Designing a minibinder against a bacterial antibiotic biosynthesis monooxygenase

Target sequence: MSVVVRVEAQAKPDTRDVLIDALRDILPETRAYEGCDFVDVLCDLDNPDTVVLAERWTSREHYQTYINWRAERGDLDKLIALLSGPPSFRFFEKVDA

Starting binder: GGDEKEKEEEEEIKDVLIELEIKLVWLRYYARKYMKYEGGSPEGVEKFLEKFEDALKEAERKLKKLEKKQ

Every structure and change in binding described here is a computer prediction, with no laboratory measurement behind it.

1. Problem: What does Y29T/Y30F, in the binder's first helix, do? Solution: It is predicted to be advantageous and becomes the running best. Thr29 gives up the tyrosine's hydrogen bonds to the target's Gly74 and Asp77 but still touches Leu76, Asp77 and Ile80. Phe30 keeps its predecessor's contacts with the target's Ile80, Gly85 and Pro86, a largely nonpolar patch that may have no use for a hydroxyl.

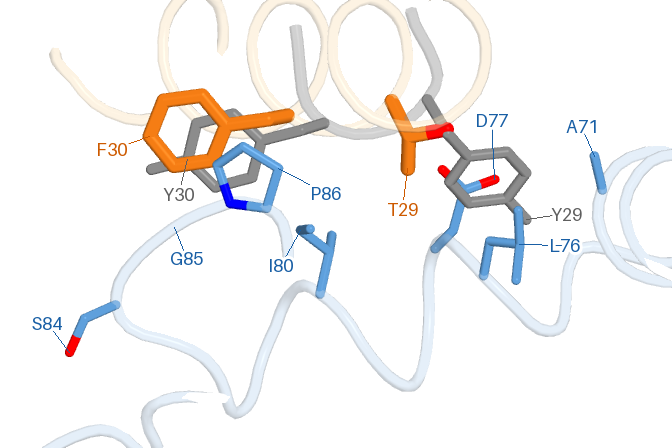
Y29T/Y30F near the target's Asp77, Ile80 and Pro86, with old side chains gray, new ones orange and target residues blue. The close-ups each come from a single predicted structure, whose polar contacts are dashed; a bond that most other predictions lack is treated as absent in the text.

2. Problem: How does K14V/D15W/K23N fare, in the same helix? Solution: The prediction is severely damaging, with no reliable binding arrangement, and the running best stands. Lys14 and Asp15 had formed salt bridges with the target's Glu61 and Arg60, while Lys23 lay against its Phe89. Removing those charge pairs is a plausible cause.

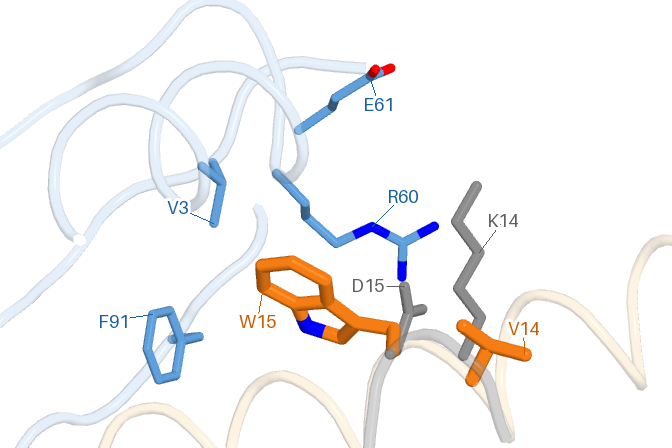
D15W and K14V beside the target's Arg60 and Glu61.

3. Problem: What about E9Q/W26F/Y34H in the first helix, with E43P in the loop? Solution: This set is predicted to be advantageous and is carried forward. Compared with tryptophan, Phe26 adds the target's Ile67 and Phe89, keeps Leu76 and Pro87, and loses Ile80; the smaller ring may fit this hydrophobic patch better. His34 leaves the target's Lys12 but hydrogen-bonds to the backbone of Ile80 as well as Leu83. Positions 9 and 43 make no lasting contact.

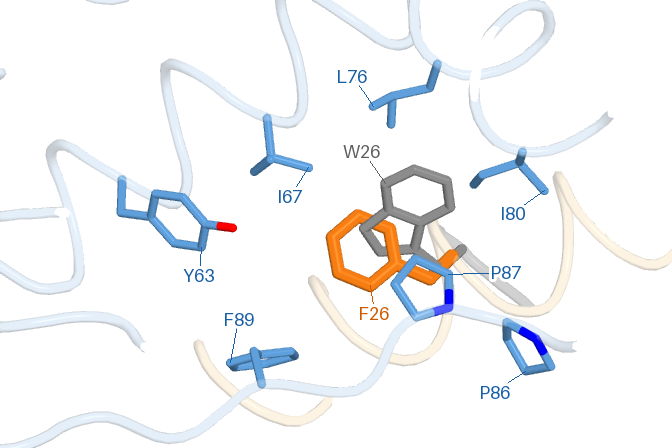
W26F among the target's Ile67, Leu76, Pro87 and Phe89.

4. Problem: What follows from L27H/K33L in the first helix and F52Y in the second? Solution: An advantageous prediction makes this the running best. His27 rests on the target's Pro86, which leucine only grazed. Leu33 keeps the lysine's contacts with the target's Asp77 and Ala81 and adds Ile80, a natural partner for a nonpolar side chain. Tyr52 stays off the interface.

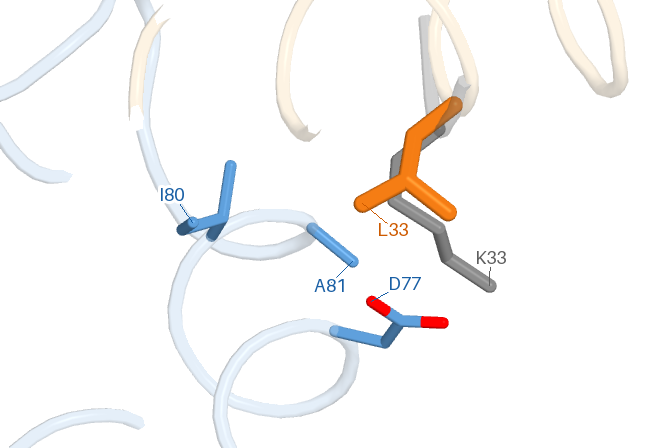
K33L next to the target's Asp77, Ile80 and Ala81.

5. Problem: How does the first helix take E21D/I22T/F26E? Solution: The edits are predicted to be very damaging and are dropped, with no trustworthy complex emerging. Glu21 had hydrogen-bonded to the target's Gln64, Ile22 had met its Tyr63, Phe89 and Phe91, and Phe26 had filled the neighboring hydrophobic patch. A hydroxyl and a charge are probably costly to bury there.

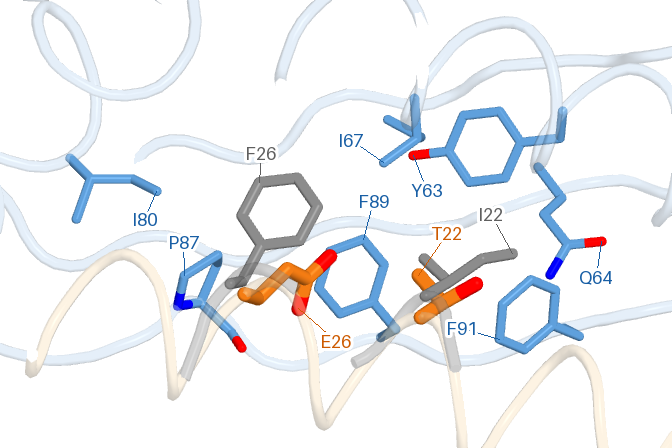
F26E and I22T, laid onto the earlier design's pose, near the target's Tyr63, Ile67 and Phe89.

6. Problem: What does F30M/L33K do further along that helix? Solution: It is predicted to be heavily damaging, so the running best is unchanged. Met30 still touches the target's Ile80, Gly85 and Pro86 but loses Ser84. Lys33 retains only the target's Ala81, letting go of Asp77 and Ile80. Since lysine served here in earlier designs, the missing ring may matter more, though neither edit is tested alone.

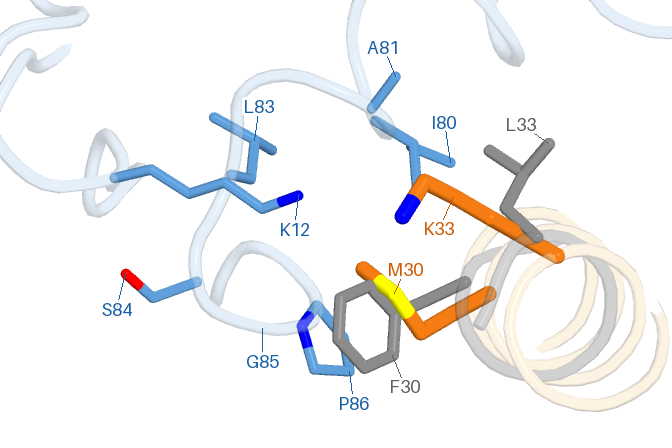
F30M/L33K near the target's Ile80, Ala81, Ser84 and Pro86.

7. Problem: Does R61A/K68G/Q70L, in the binder's second helix and tail, matter? Solution: It is predicted to be tolerated, with about the same result, and is not adopted. None of these positions holds the target before or after, which probably explains the indifference.

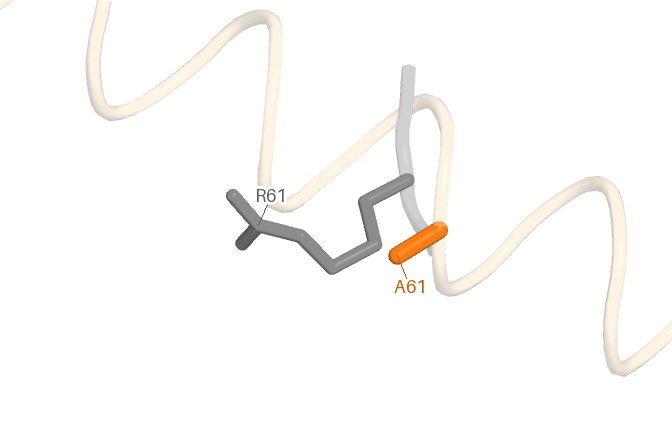
R61A, with no target residue close enough to draw.

8. Problem: What happens with I18V/E19V/E21I/F30I along the first helix? Solution: The modelled effect is strongly damaging, leaving no dependable pose, and the design is discarded. Ile18 had lain against the target's Arg60, Glu61 and Gln64, with Glu19 pairing with Arg60 and Glu21 bonding to Gln64. The new side chains can make neither polar link, and Phe30's ring over the target's Pro86 goes too, so several losses may add up.

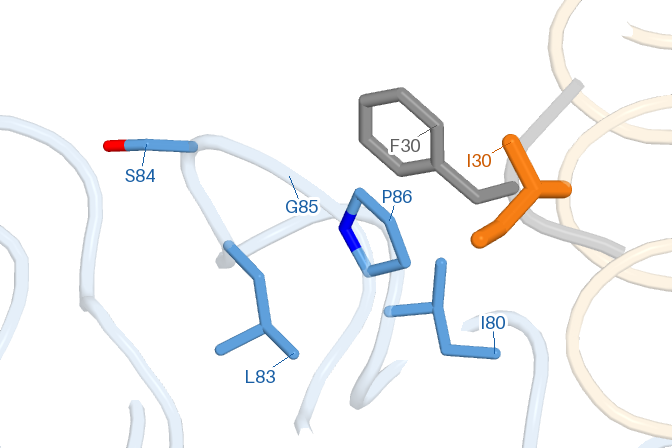
F30I beside the target's Ile80, Gly85 and Pro86.

9. Problem: How about E21S/I22Q/R32M, also in the first helix? Solution: These edits are predicted to be severely damaging, yield no convincing complex and are left behind. Methionine cannot replace Arg32's salt bridge to the target's Asp77, and serine may be too short to reach its Gln64. Gln22, like the earlier threonine, brings a polar group to a position that faced the target's aromatic rings.

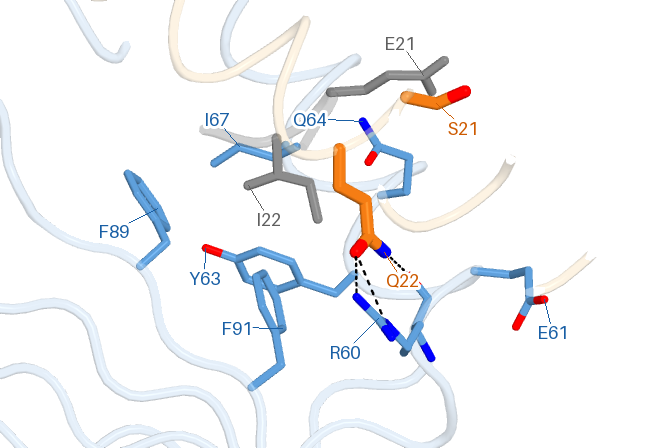
I22Q and E21S near the target's Tyr63, Gln64, Phe89 and Phe91.

10. Problem: What comes of L17I/V25Y in the first helix, plus G40A in the loop? Solution: The combination is predicted to be advantageous and takes over as the running best. Where Val25 touched the target's Ile67, the longer Tyr25 reaches Ala71 and Leu76. Positions 17 and 40 form no consistent contact, so broader nonpolar coverage by the ring is a likely, though not isolated, explanation.

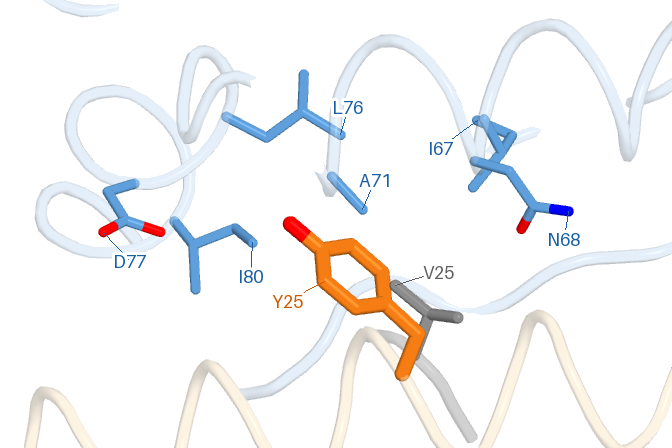
V25Y beside the target's Ile67, Ala71 and Leu76.

11. Problem: What is the effect of E6I in the first helix with L49I/E50A in the second? Solution: The prediction is advantageous, and all three edits are kept. None engages the target directly. Elsewhere, the binder's Val45 picks up the target's Pro86 while its Lys23 leaves the target's Phe89. The contacts do not clearly explain the gain.

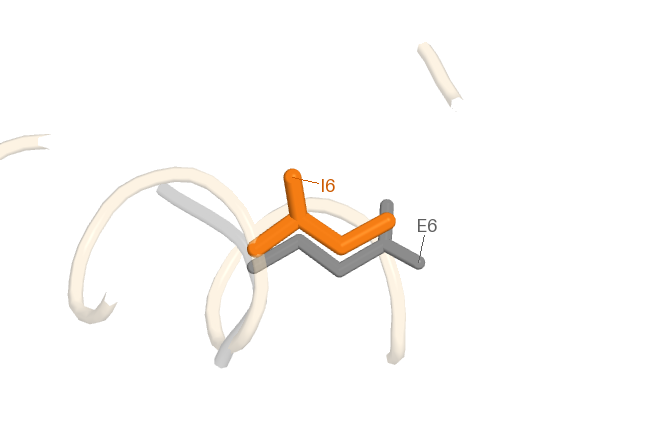
E6I, with no target residue near enough to show.

12. Problem: How does E4A/E11Q/A55Q, spread over both helices, compare? Solution: It is predicted to be tolerated, and the running best stays. Gln11 turns a like-charge encounter with the target's Glu61 into a hydrogen bond, while positions 4 and 55 remain off the interface. That tidier chemistry brings no evident net benefit.

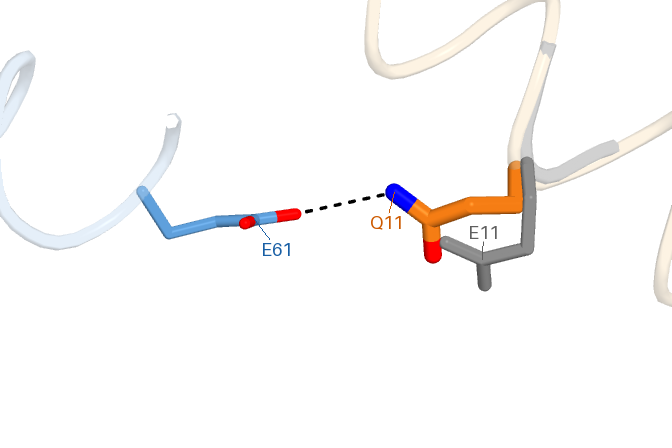
E11Q next to the target's Glu61.

13. Problem: What about D15E/F26M in the first helix and V45D in the second? Solution: The set is predicted to be damaging and is not kept. Glu15 preserves the salt bridge with the target's Arg60. Met26, however, loses the target's Ile80, and the charged Asp45 only brushes the Pro86 that valine sat against. Thinner hydrophobic contact may be responsible.

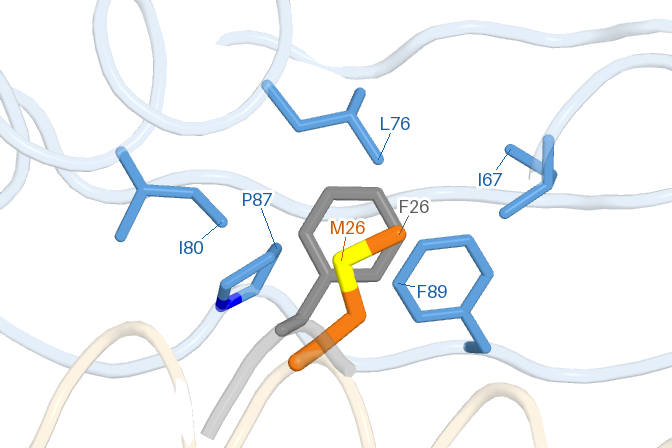
F26M among the target's Ile67, Leu76, Ile80 and Phe89.

14. Problem: What does R28K/Y37D, late in the first helix, change? Solution: A damaging prediction leaves the running best in place. Neither original residue has a persistent target contact, Lys28 gains none, and Asp37 merely skims the target's Lys12. The contacts leave this decline unexplained.

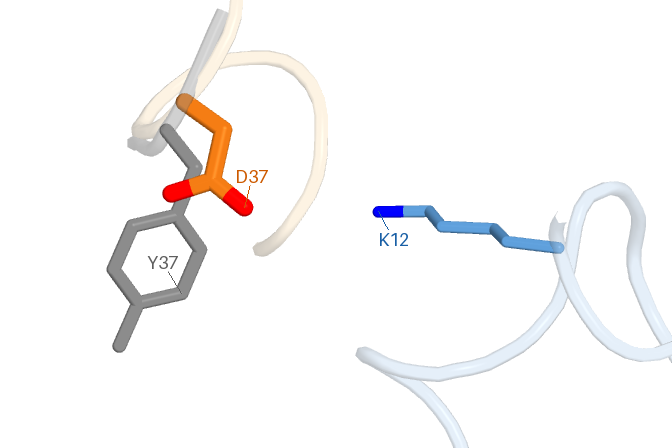
Y37D near the target's Lys12.

15. Problem: How does F26M/H27W/T29L fare in the middle of that helix? Solution: It is predicted to be damaging and is set aside. Leu29 adds the target's Leu76 and Asp77, and Trp27 stays on its Pro86. But Met26 again misses the target's Ile80, and the binder's Val45 loses Pro86. Bulkier neighbors do not appear to make up for Phe26.

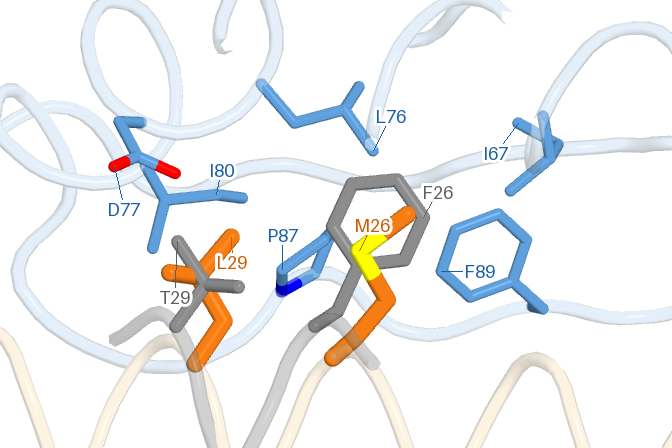
F26M and T29L near the target's Leu76, Asp77 and Ile80.

16. Problem: What results from E11V/D15S/I18Y/E19K, earlier in the helix? Solution: The modelled outcome is damaging, so the edits are dropped. Both salt bridges to the target's Arg60 vanish: Ser15 offers a hydrogen bond instead, and Lys19 puts a positive charge beside the arginine. Tyr18 loses the target's Gln64, and Val11 leaves its Glu61. The pattern suggests that Arg60 prefers acidic partners.

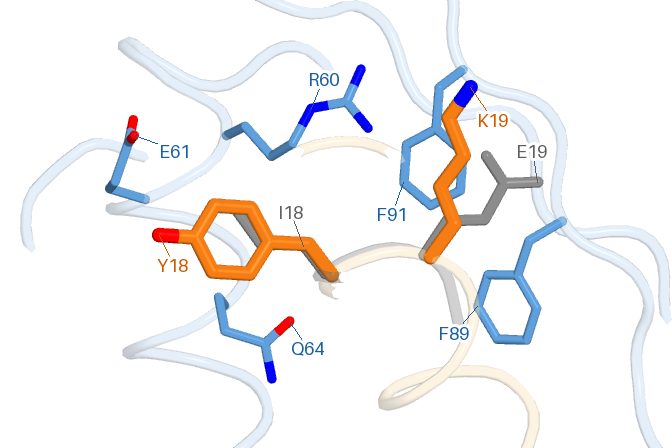
I18Y and E19K near the target's Arg60, Glu61 and Gln64.

17. Problem: What does E21R/F26L/L33F do to the first helix's fit? Solution: It is predicted to be damaging, and the running best holds. Arg21 loses the hydrogen bond to the target's Gln64. Leu26 keeps only the target's Pro87 and Phe89, and Phe33 only its Asp77. Both give up Ile80, suggesting that shape matters here as well as hydrophobicity.

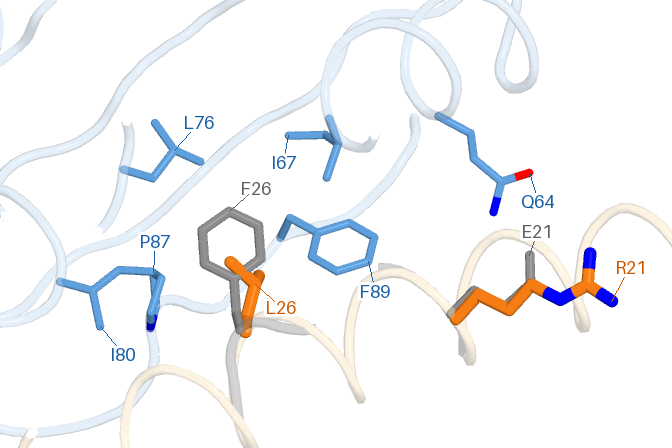
F26L and E21R near the target's Gln64, Ile80, Pro87 and Phe89.

18. Problem: And E21D/Y25F/F26A/E38M, in the same helix? Solution: This design is predicted to be damaging and is not adopted. The shorter Asp21 scarcely reaches the target's Gln64. Phe25 loses the target's Ile67, while Ala26 loses Ile67, Leu76 and Ile80, probably leaving that patch underfilled. Met38 gives up a faint contact with the target's Lys12.

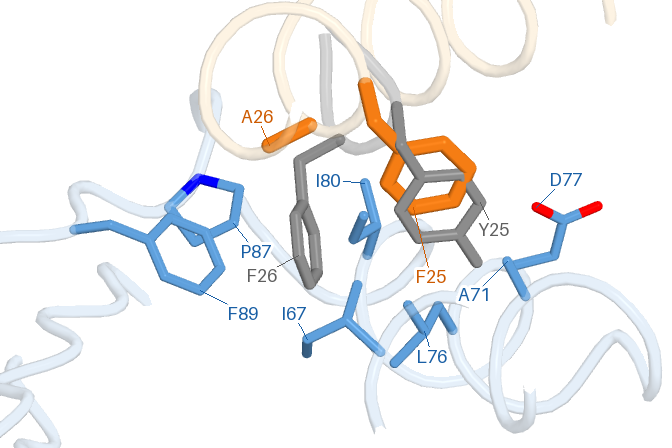
F26A and Y25F near the target's Ile67, Leu76 and Ile80.

The overall best is design 11, which accumulates the edits of designs 1, 3, 4, 10 and 11. It is predicted to bind far better than the starting binder, with a confidently modelled interface.

Final binder: GGDEKIKEQEEEIKDVIIELEIKLYFHRTFARLHMKYEGASPPGVEKFIAKYEDALKEAERKLKKLEKKQ

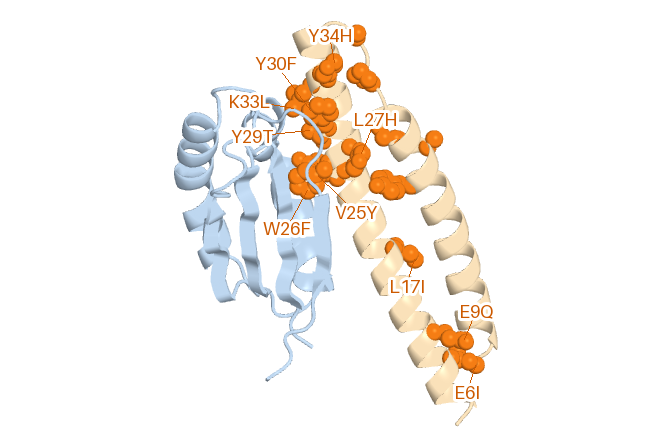
The final complex, with the target pale blue, the binder pale orange and side chains that differ from the start as orange spheres.

The predictions favor a binder that lays a hydrophobic stripe along the target, though edits always came in groups, so each preference is an inference. At its center, Phe26 spans the target's Ile67, Leu76, Ile80, Pro87 and Phe89. Ile22 supplies a nonpolar partner for the target's Tyr63 and Phe89, and Tyr25 an aromatic one for its Ile67, Ala71 and Leu76. The binder's small Thr29, aromatic Phe30 and aliphatic Leu33 gather around the target's Ile80, while its His27, Phe30 and Val45 cover Pro86.

Around that stripe, the predictions favor matched polar groups: acidic Asp15 and Glu19 for the target's Arg60, with Ile18 alongside; the long Glu21 for its Gln64; and basic Arg32 for its Asp77. They disfavor designs that put polar residues at binder position 22, replace the phenylalanine at 26 or 30, shorten or otherwise swap Glu21, or strip away the acids facing the target's Arg60.